Scientist: The target is PRTRC system protein E from a Candidatus Competibacteraceae bacterium, possibly just one domain of it: MSLLRDLAACLGVGERLRLELHVEDEDAGVLTLLAQPLLPAAPAGQDADAQRLRAALAHPVCLRGTPEQLDAEGSATLQRYAEQRRALHTAATELAALDTAIQQAQQTVREKRQKATAAPPKPATDPPAPTPAPTDNPDSLF

The starting binder is this nanobody, numbered sequentially along its chain: DVQLQASGGGSVQAGGSLRLSCVASQNVMSSYNTGWYRQVPGSQRERVALIVLDNILYAGSVEGRFTISRDNAKNSIYLQMNNLKPEDSAVYYCRAVYGGEYWGQGTQVTVSS

The predicted pose of the binder on its target:
């Protein structure tokens, strides 16, 4: 797999990658390739967990070696880095979705409280929880 | 195929403790995204605690009371739940993301007043 494909796989939509290549040791031909993610602007109102994940997404990856070593060995490092970034992106997306749902639910509760004058809270009458969530072989919720 | 097996639920009085376990049939707990969710009937499933790469994330309602941990040698994650409250009553599900998304079958936690 080419180095360029591996670098591209590190990025999500809207992200940029700044590459810096410099000579560490001219006689030994050692280079350092620094790949710095540049993230889009942060959404307003992120909680602390979302801020942690965003900081982790901004961590660079650094490859050091001769050009031959970078071409040959850099792929495994970049693939691991891309996997790590995908995990961070997945978690960040999930937290953002949960925050939106919570905000909508809270707004509904406030509106109900402002309008409610005589309606008592409904008793908890839901049935017992169904059988466990599906395994990786999905079937019913039961 | 990957299977996650959640256990350790039960009934306790408020203030009590429980420890949940989740064992995977394959080496998926070394993945970069594992954790616990919970669901009360009629509500959306909510995050409880996640391990994402080197980051441990807790829902605000459980931070300080719950501790997530991982044992890669046993292909397991755990949730130590202390100072339990009635609002912690739910079915608890473990999850691992490793190429795909895998869920445990859930374990019921019931906390009485």

Colleague: Every structure and binding effect we discuss is a computed prediction, and none is a measurement.

Scientist: The first candidate is Y32M, in the binder's CDR1. The starting design has no reliable pose, so Tyr32 has no known partner. Does predicted binding survive the edit intact?

Colleague: No, it weakens. Trading the aromatic ring for a flexible methionine still leaves the binder without a settled position, so no contacts explain the drop. The start remains the working design.

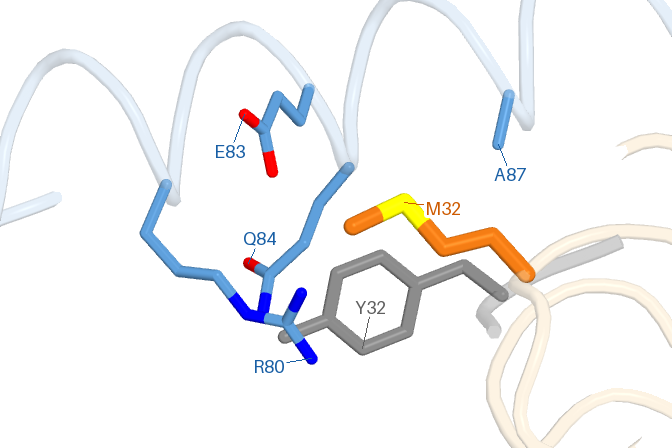
Y32M near target Arg80, Glu83, Gln84 and Ala87, with the old side chain gray, the new one orange and target residues blue. Throughout, dashed lines are the polar contacts of just the one model drawn; the text counts only contacts that most of the models share.

Scientist: Next is V97I in CDR3, where Val97 also has no assignable contacts. Tell me plainly whether it helps or harms binding.

Colleague: It helps, in the prediction. A pose now emerges, with Ile97 grazing the target's Thr90. Isoleucine keeps valine's branching and reaches one carbon farther, though so light a touch hardly explains the gain. This becomes the working design.

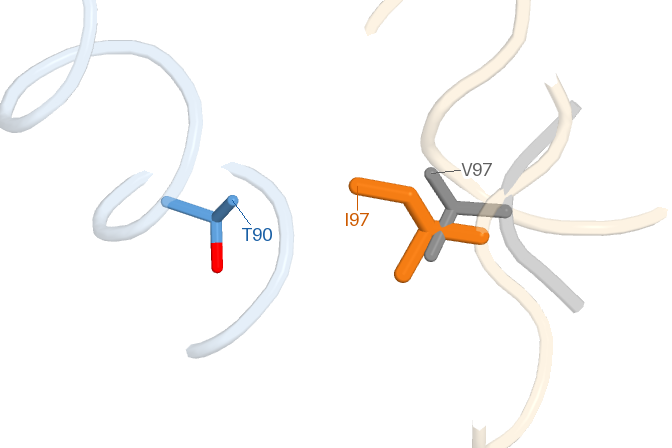
V97I beside the target's Thr90.

Scientist: Now Y32N with two CDR2 edits, L50V and N55K. Tyr32 rests against the target's Glu83, Gln84 and Ala87. Leu50 brushes target Glu94, and Asn55 lightly touches target Arg52, Ala56 and Leu88. Is the set harmful or helpful?

Colleague: Very harmful, apparently: the predicted pose dissolves. Two side chains shrink, and lysine brings a positive charge near the target's Arg52. Either could matter, but the edits can't be judged separately. We keep the V97I design.

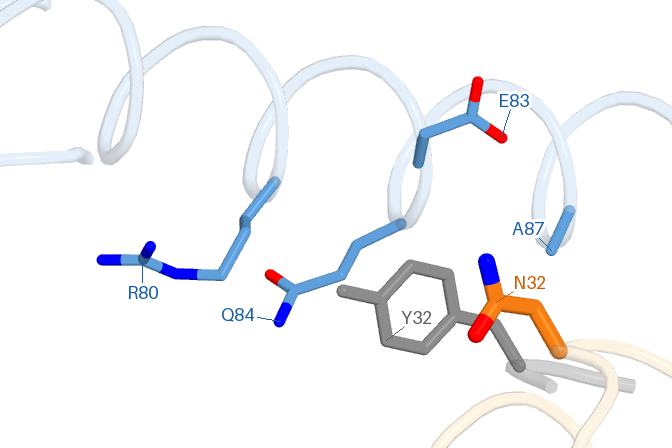
Y32N with the target's Arg80, Glu83, Gln84 and Ala87.

Scientist: Consider N33K in CDR1, plus L50I and V52F. Asn33 skims the target's Ala87, Thr90 and Ala91, and Leu50 just reaches target Glu94. Val52 nestles against target Leu53, Ala87, Leu88 and Ala91. If the binder carried these, would binding get stronger?

Colleague: No, it is predicted to weaken sharply, with no dependable pose. Phenylalanine may be too large for valine's snug site, and lysine puts a charge by a mostly nonpolar patch. Neither is tested alone, and all three edits are dropped.

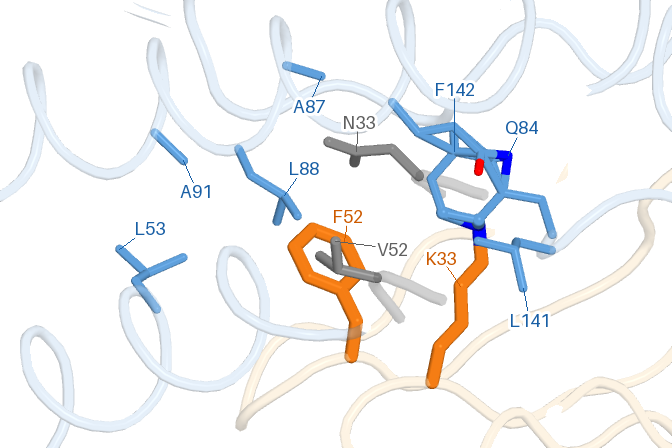
V52F and N33K among target residues including Leu53, Ala87, Leu88 and Ala91.

Scientist: Then Y32F, L53N and I97T. Tyr32 lies on the target's Glu83, Gln84 and Ala87, the binder's Leu53 in CDR2 presses on target Gln84 and Leu88, and Ile97 grazes target Thr90. Do they strengthen the binder's hold?

Colleague: No, modelled binding gets much weaker, and the binder has no clear placement. A polar asparagine is plausibly a poor neighbour for the target's Leu88, but the tyrosine hydroxyl and the helpful Ile97 disappear too. The working design stands.

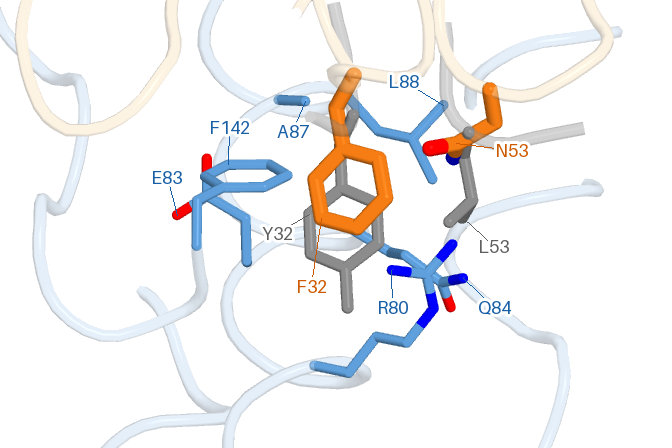
Y32F and L53N near target residues including Glu83, Gln84, Ala87 and Leu88.

Scientist: What about N55D alone? Asn55 sits in light contact with the target's Arg52, Ala56 and Leu88. Does binding survive intact?

Colleague: No, the prediction weakens greatly and loses its pose. You might expect aspartate to pair with the target's arginine, but the other neighbours are nonpolar. The shape hardly changes, so I infer that the charge is costly to shield from water here. Asn55 stays for this candidate's successor.

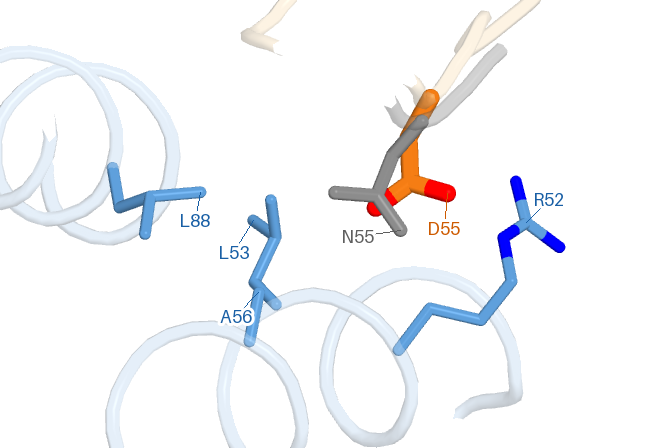
N55D with the target's Arg52, Leu53, Ala56 and Leu88.

Scientist: R95Y changes the CDR3 arginine that forms a salt bridge with the target's Glu94. Plainly, does that help or harm?

Colleague: It harms predicted binding badly, and no trustworthy pose remains. Tyrosine can donate a hydrogen bond but has no positive charge to offer the glutamate. That suggests the salt bridge anchors the binder, and we retain Arg95.

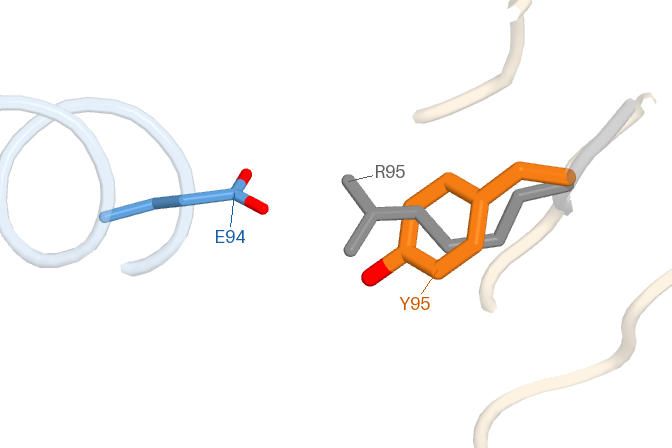
R95Y beside target Glu94, with the variant laid onto the earlier design's pose.

Scientist: Next, L53V. The binder's Leu53 leans on the target's Gln84 and Leu88. Harmful or helpful?

Colleague: Very helpful, according to the prediction. Val53 meets the same two residues while the pose shifts. Perhaps a shorter side chain that is still nonpolar lets the loop settle better against the helix, though the contacts alone don't show why. The working design now carries V97I and L53V.

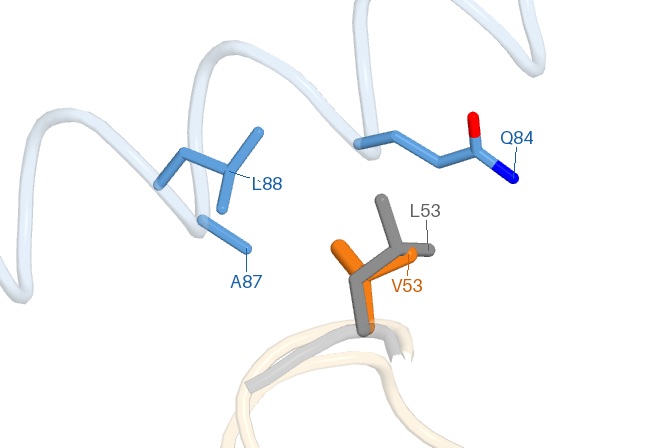
L53V with the target's Gln84, Ala87 and Leu88.

Scientist: Now Y32N, N33F and N55L. In this pose Tyr32 lies against target Glu83 and Gln84, Asn33 only skims target Ala87, Thr90 and Ala91, and Asn55 rests on target Arg52. Would binding get stronger with these?

Colleague: Yes, it is expected to get stronger. Asn32 keeps the contact with target Gln84, Phe33 sits firmly on the three residues that asparagine skimmed, and Leu55 meets target Arg52 and Leu53. The pose shifts again. The backbone of binder Ile56 gains a hydrogen bond to target Arg52, while binder Arg47 loses its salt bridge to target Asp49.

Scientist: What suits those side chains to that surface?

Colleague: Small alanines leave room for a ring to lie against the helix, and leucine can cover both another leucine and the carbon stem of an arginine. Better nonpolar packing is the likely reason, but no single edit can take the credit. All three join the working design.

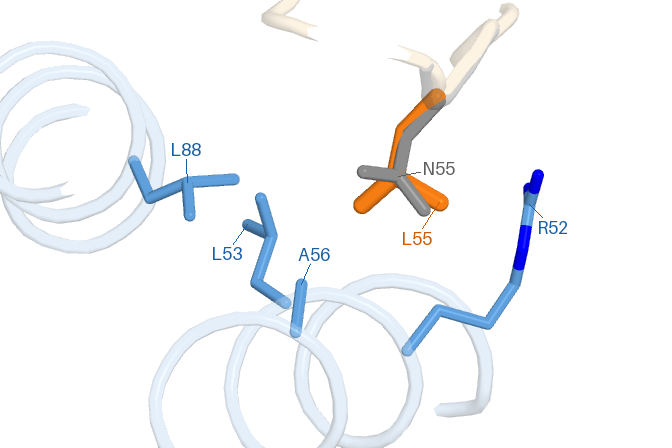
N55L near target Arg52, Leu53, Ala56 and Leu88, with the old binder laid onto the new pose.

Scientist: Take N32S, F33W and R95L. Asn32 contacts target Gln84, Phe33 covers target Ala87, Thr90 and Ala91, and Arg95 pairs with target Glu94. Does this set strengthen the hold?

Colleague: No, computed binding gets far weaker, and the binder adopts a different pose. Ser32 has no consistent partner. Trp33 lies farther along the helix, on target Ala91, Glu94, Leu95 and Leu98, and hydrogen-bonds to that glutamate. The binder's Leu95 only brushes target Leu98. Losing the salt bridge is a likely contributor, as with R95Y, though the larger ring may also displace the binder. None of these is kept.

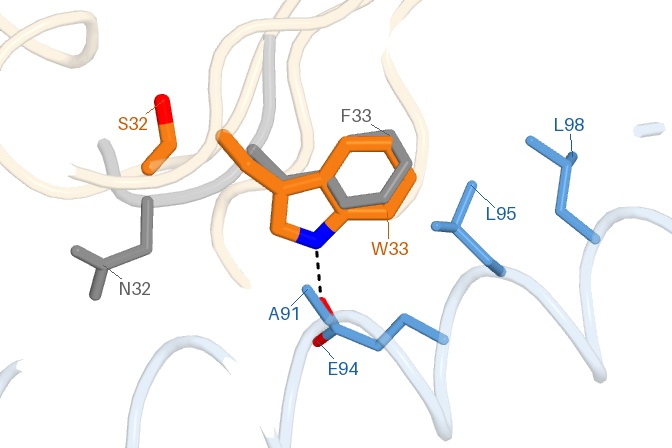
F33W and N32S with target Ala91, Glu94, Leu95 and Leu98, the old binder laid onto the new pose.

Scientist: N32R replaces the asparagine resting on the target's Gln84. Does binding come through intact?

Colleague: No, it weakens in the prediction. Arg32 reaches target Glu83 as well as Gln84, and the pose shifts, but no salt bridge appears. The long side chain may nudge the binder out of a better fit, so touching more residues need not help. We stay with Asn32.

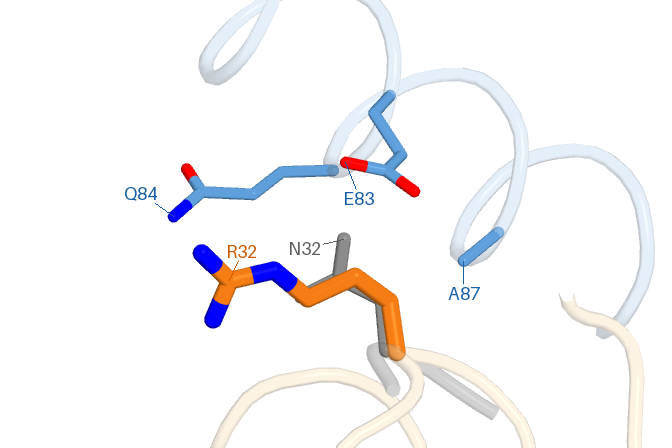
N32R beside the target's Glu83, Gln84 and Ala87.

Scientist: Now N32G, L55V and, in CDR2, Y58T. Asn32 sits on target Gln84, Leu55 lies against target Arg52 and Leu53, and Tyr58 grazes target Asp49. Tell me whether they help or harm.

Colleague: They harm modelled binding. In a shifted pose, Gly32 merely brushes target Ala87, while Val55 and Thr58 keep their predecessors' partners. All three residues are smaller, so thinner packing is a reasonable guess, without singling one out. The working design is unchanged.

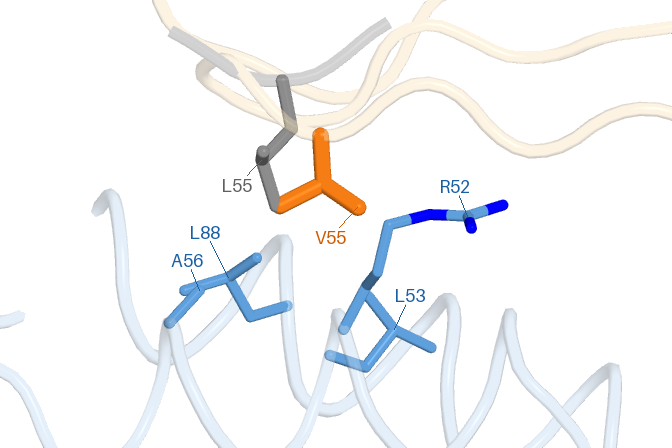
L55V with the target's Arg52, Leu53, Ala56 and Leu88.

Scientist: L57E alters a CDR2 leucine that presses against the target's Asp49 and Leu53. Is it harmful or helpful?

Colleague: Strongly harmful, apparently, as the prediction no longer settles on a pose. Glutamate probably fits poorly twice over, taking nonpolar cover from the target's leucine and bringing a negative charge near its aspartate. Leu57 stays.

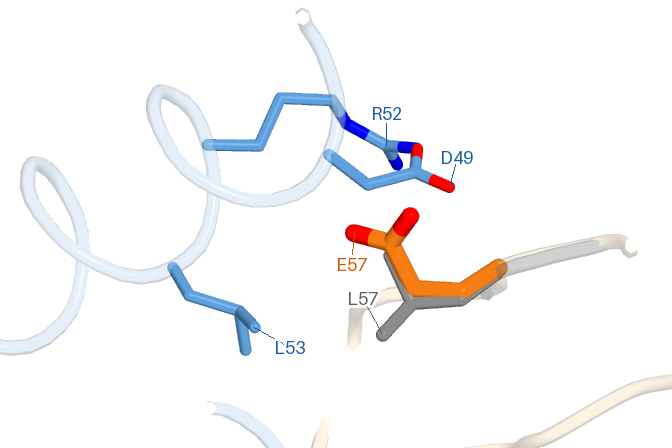
L57E near target Asp49, Arg52 and Leu53, with the variant laid onto the earlier design's pose.

Scientist: Suppose the binder carried V52L, L57Q and Y58E. Val52 fits against target Ala87, Leu88 and Ala91, Leu57 against target Asp49 and Leu53, and Tyr58 just touches that aspartate. Would binding get stronger?

Colleague: No, it would be expected to weaken greatly, with no reliable placement. Position 57 again turns polar, position 52 again grows, and a glutamate arrives near the target's Asp49. Each is a plausible liability, and their shares are unknown. We leave all three out.

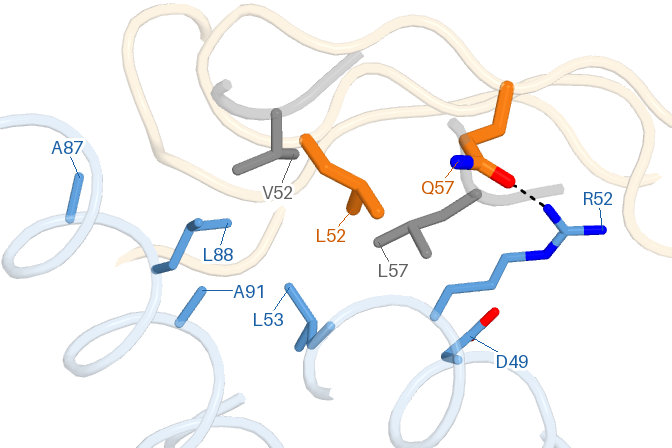
V52L and L57Q among the target's Asp49, Arg52, Leu53, Ala87, Leu88 and Ala91.

Scientist: L55G removes the side chain lying on the target's Arg52 and Leu53. Does that strengthen the hold?

Colleague: No, predicted binding gets much weaker, and the pose is lost. Glycine offers no side chain for packing and may loosen the loop next to binder Ile56, whose backbone bonds to target Arg52. We keep Leu55.

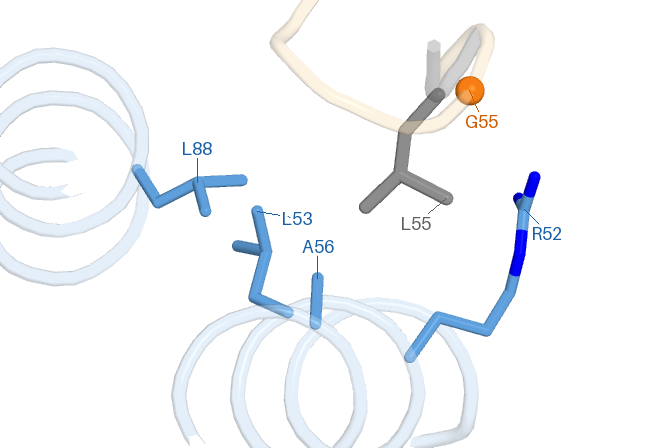
L55G near target Arg52, Leu53, Ala56 and Leu88, with the variant laid onto the earlier design's pose.

Scientist: Which design comes out best overall?

Colleague: The one carrying Y32N, N33F, L53V, N55L and V97I. It has a confidently modelled interface and far better predicted binding than the start. Its sequence is: DVQLQASGGGSVQAGGSLRLSCVASQNVMSSNFTGWYRQVPGSQRERVALIVVDLILYAGSVEGRFTISRDNAKNSIYLQMNNLKPEDSAVYYCRAIYGGEYWGQGTQVTVSS

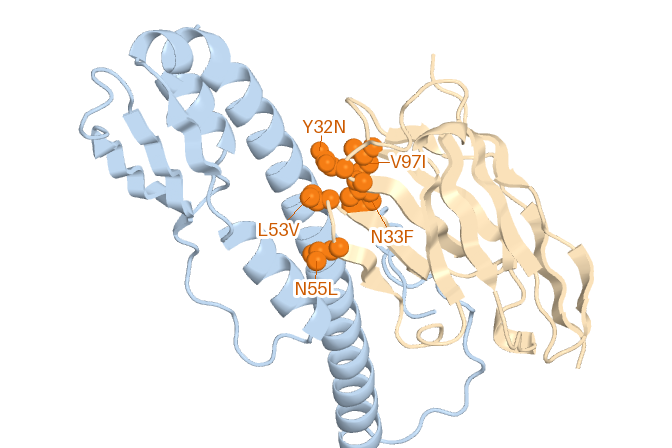
The whole final complex, with the target pale blue, the binder pale orange and side chains that differ from the start as orange spheres.

Scientist: So what does this target want from a binder?

Colleague: The predictions favor closely fitted nonpolar side chains on two helical stretches. On one, the binder's Phe33, Val52 and Val53 together cover target Gln84, Ala87, Leu88, Thr90 and Ala91, with compact Asn32 also meeting Gln84. On the other, binder Leu55 and Leu57 cover target Asp49, Arg52 and Leu53, aided by the backbone hydrogen bond from binder Ile56.

They also favor a positive charge at binder position 95 for the target's Glu94, which takes a further hydrogen bond from framework Tyr37. Framework Arg47 rests on target Leu95. Isoleucine is preferred to valine at binder position 97, although it makes no notable contact in the final pose.

On the binder, the predictions argue against losing Arg95, placing an acidic residue at 55 or 57, putting glycine at 55, or lengthening the side chain at 32 to arginine. Valine does much better than leucine at 53. Enlarging Val52 or Phe33 also looks unfavorable, though that evidence comes only from combined edits.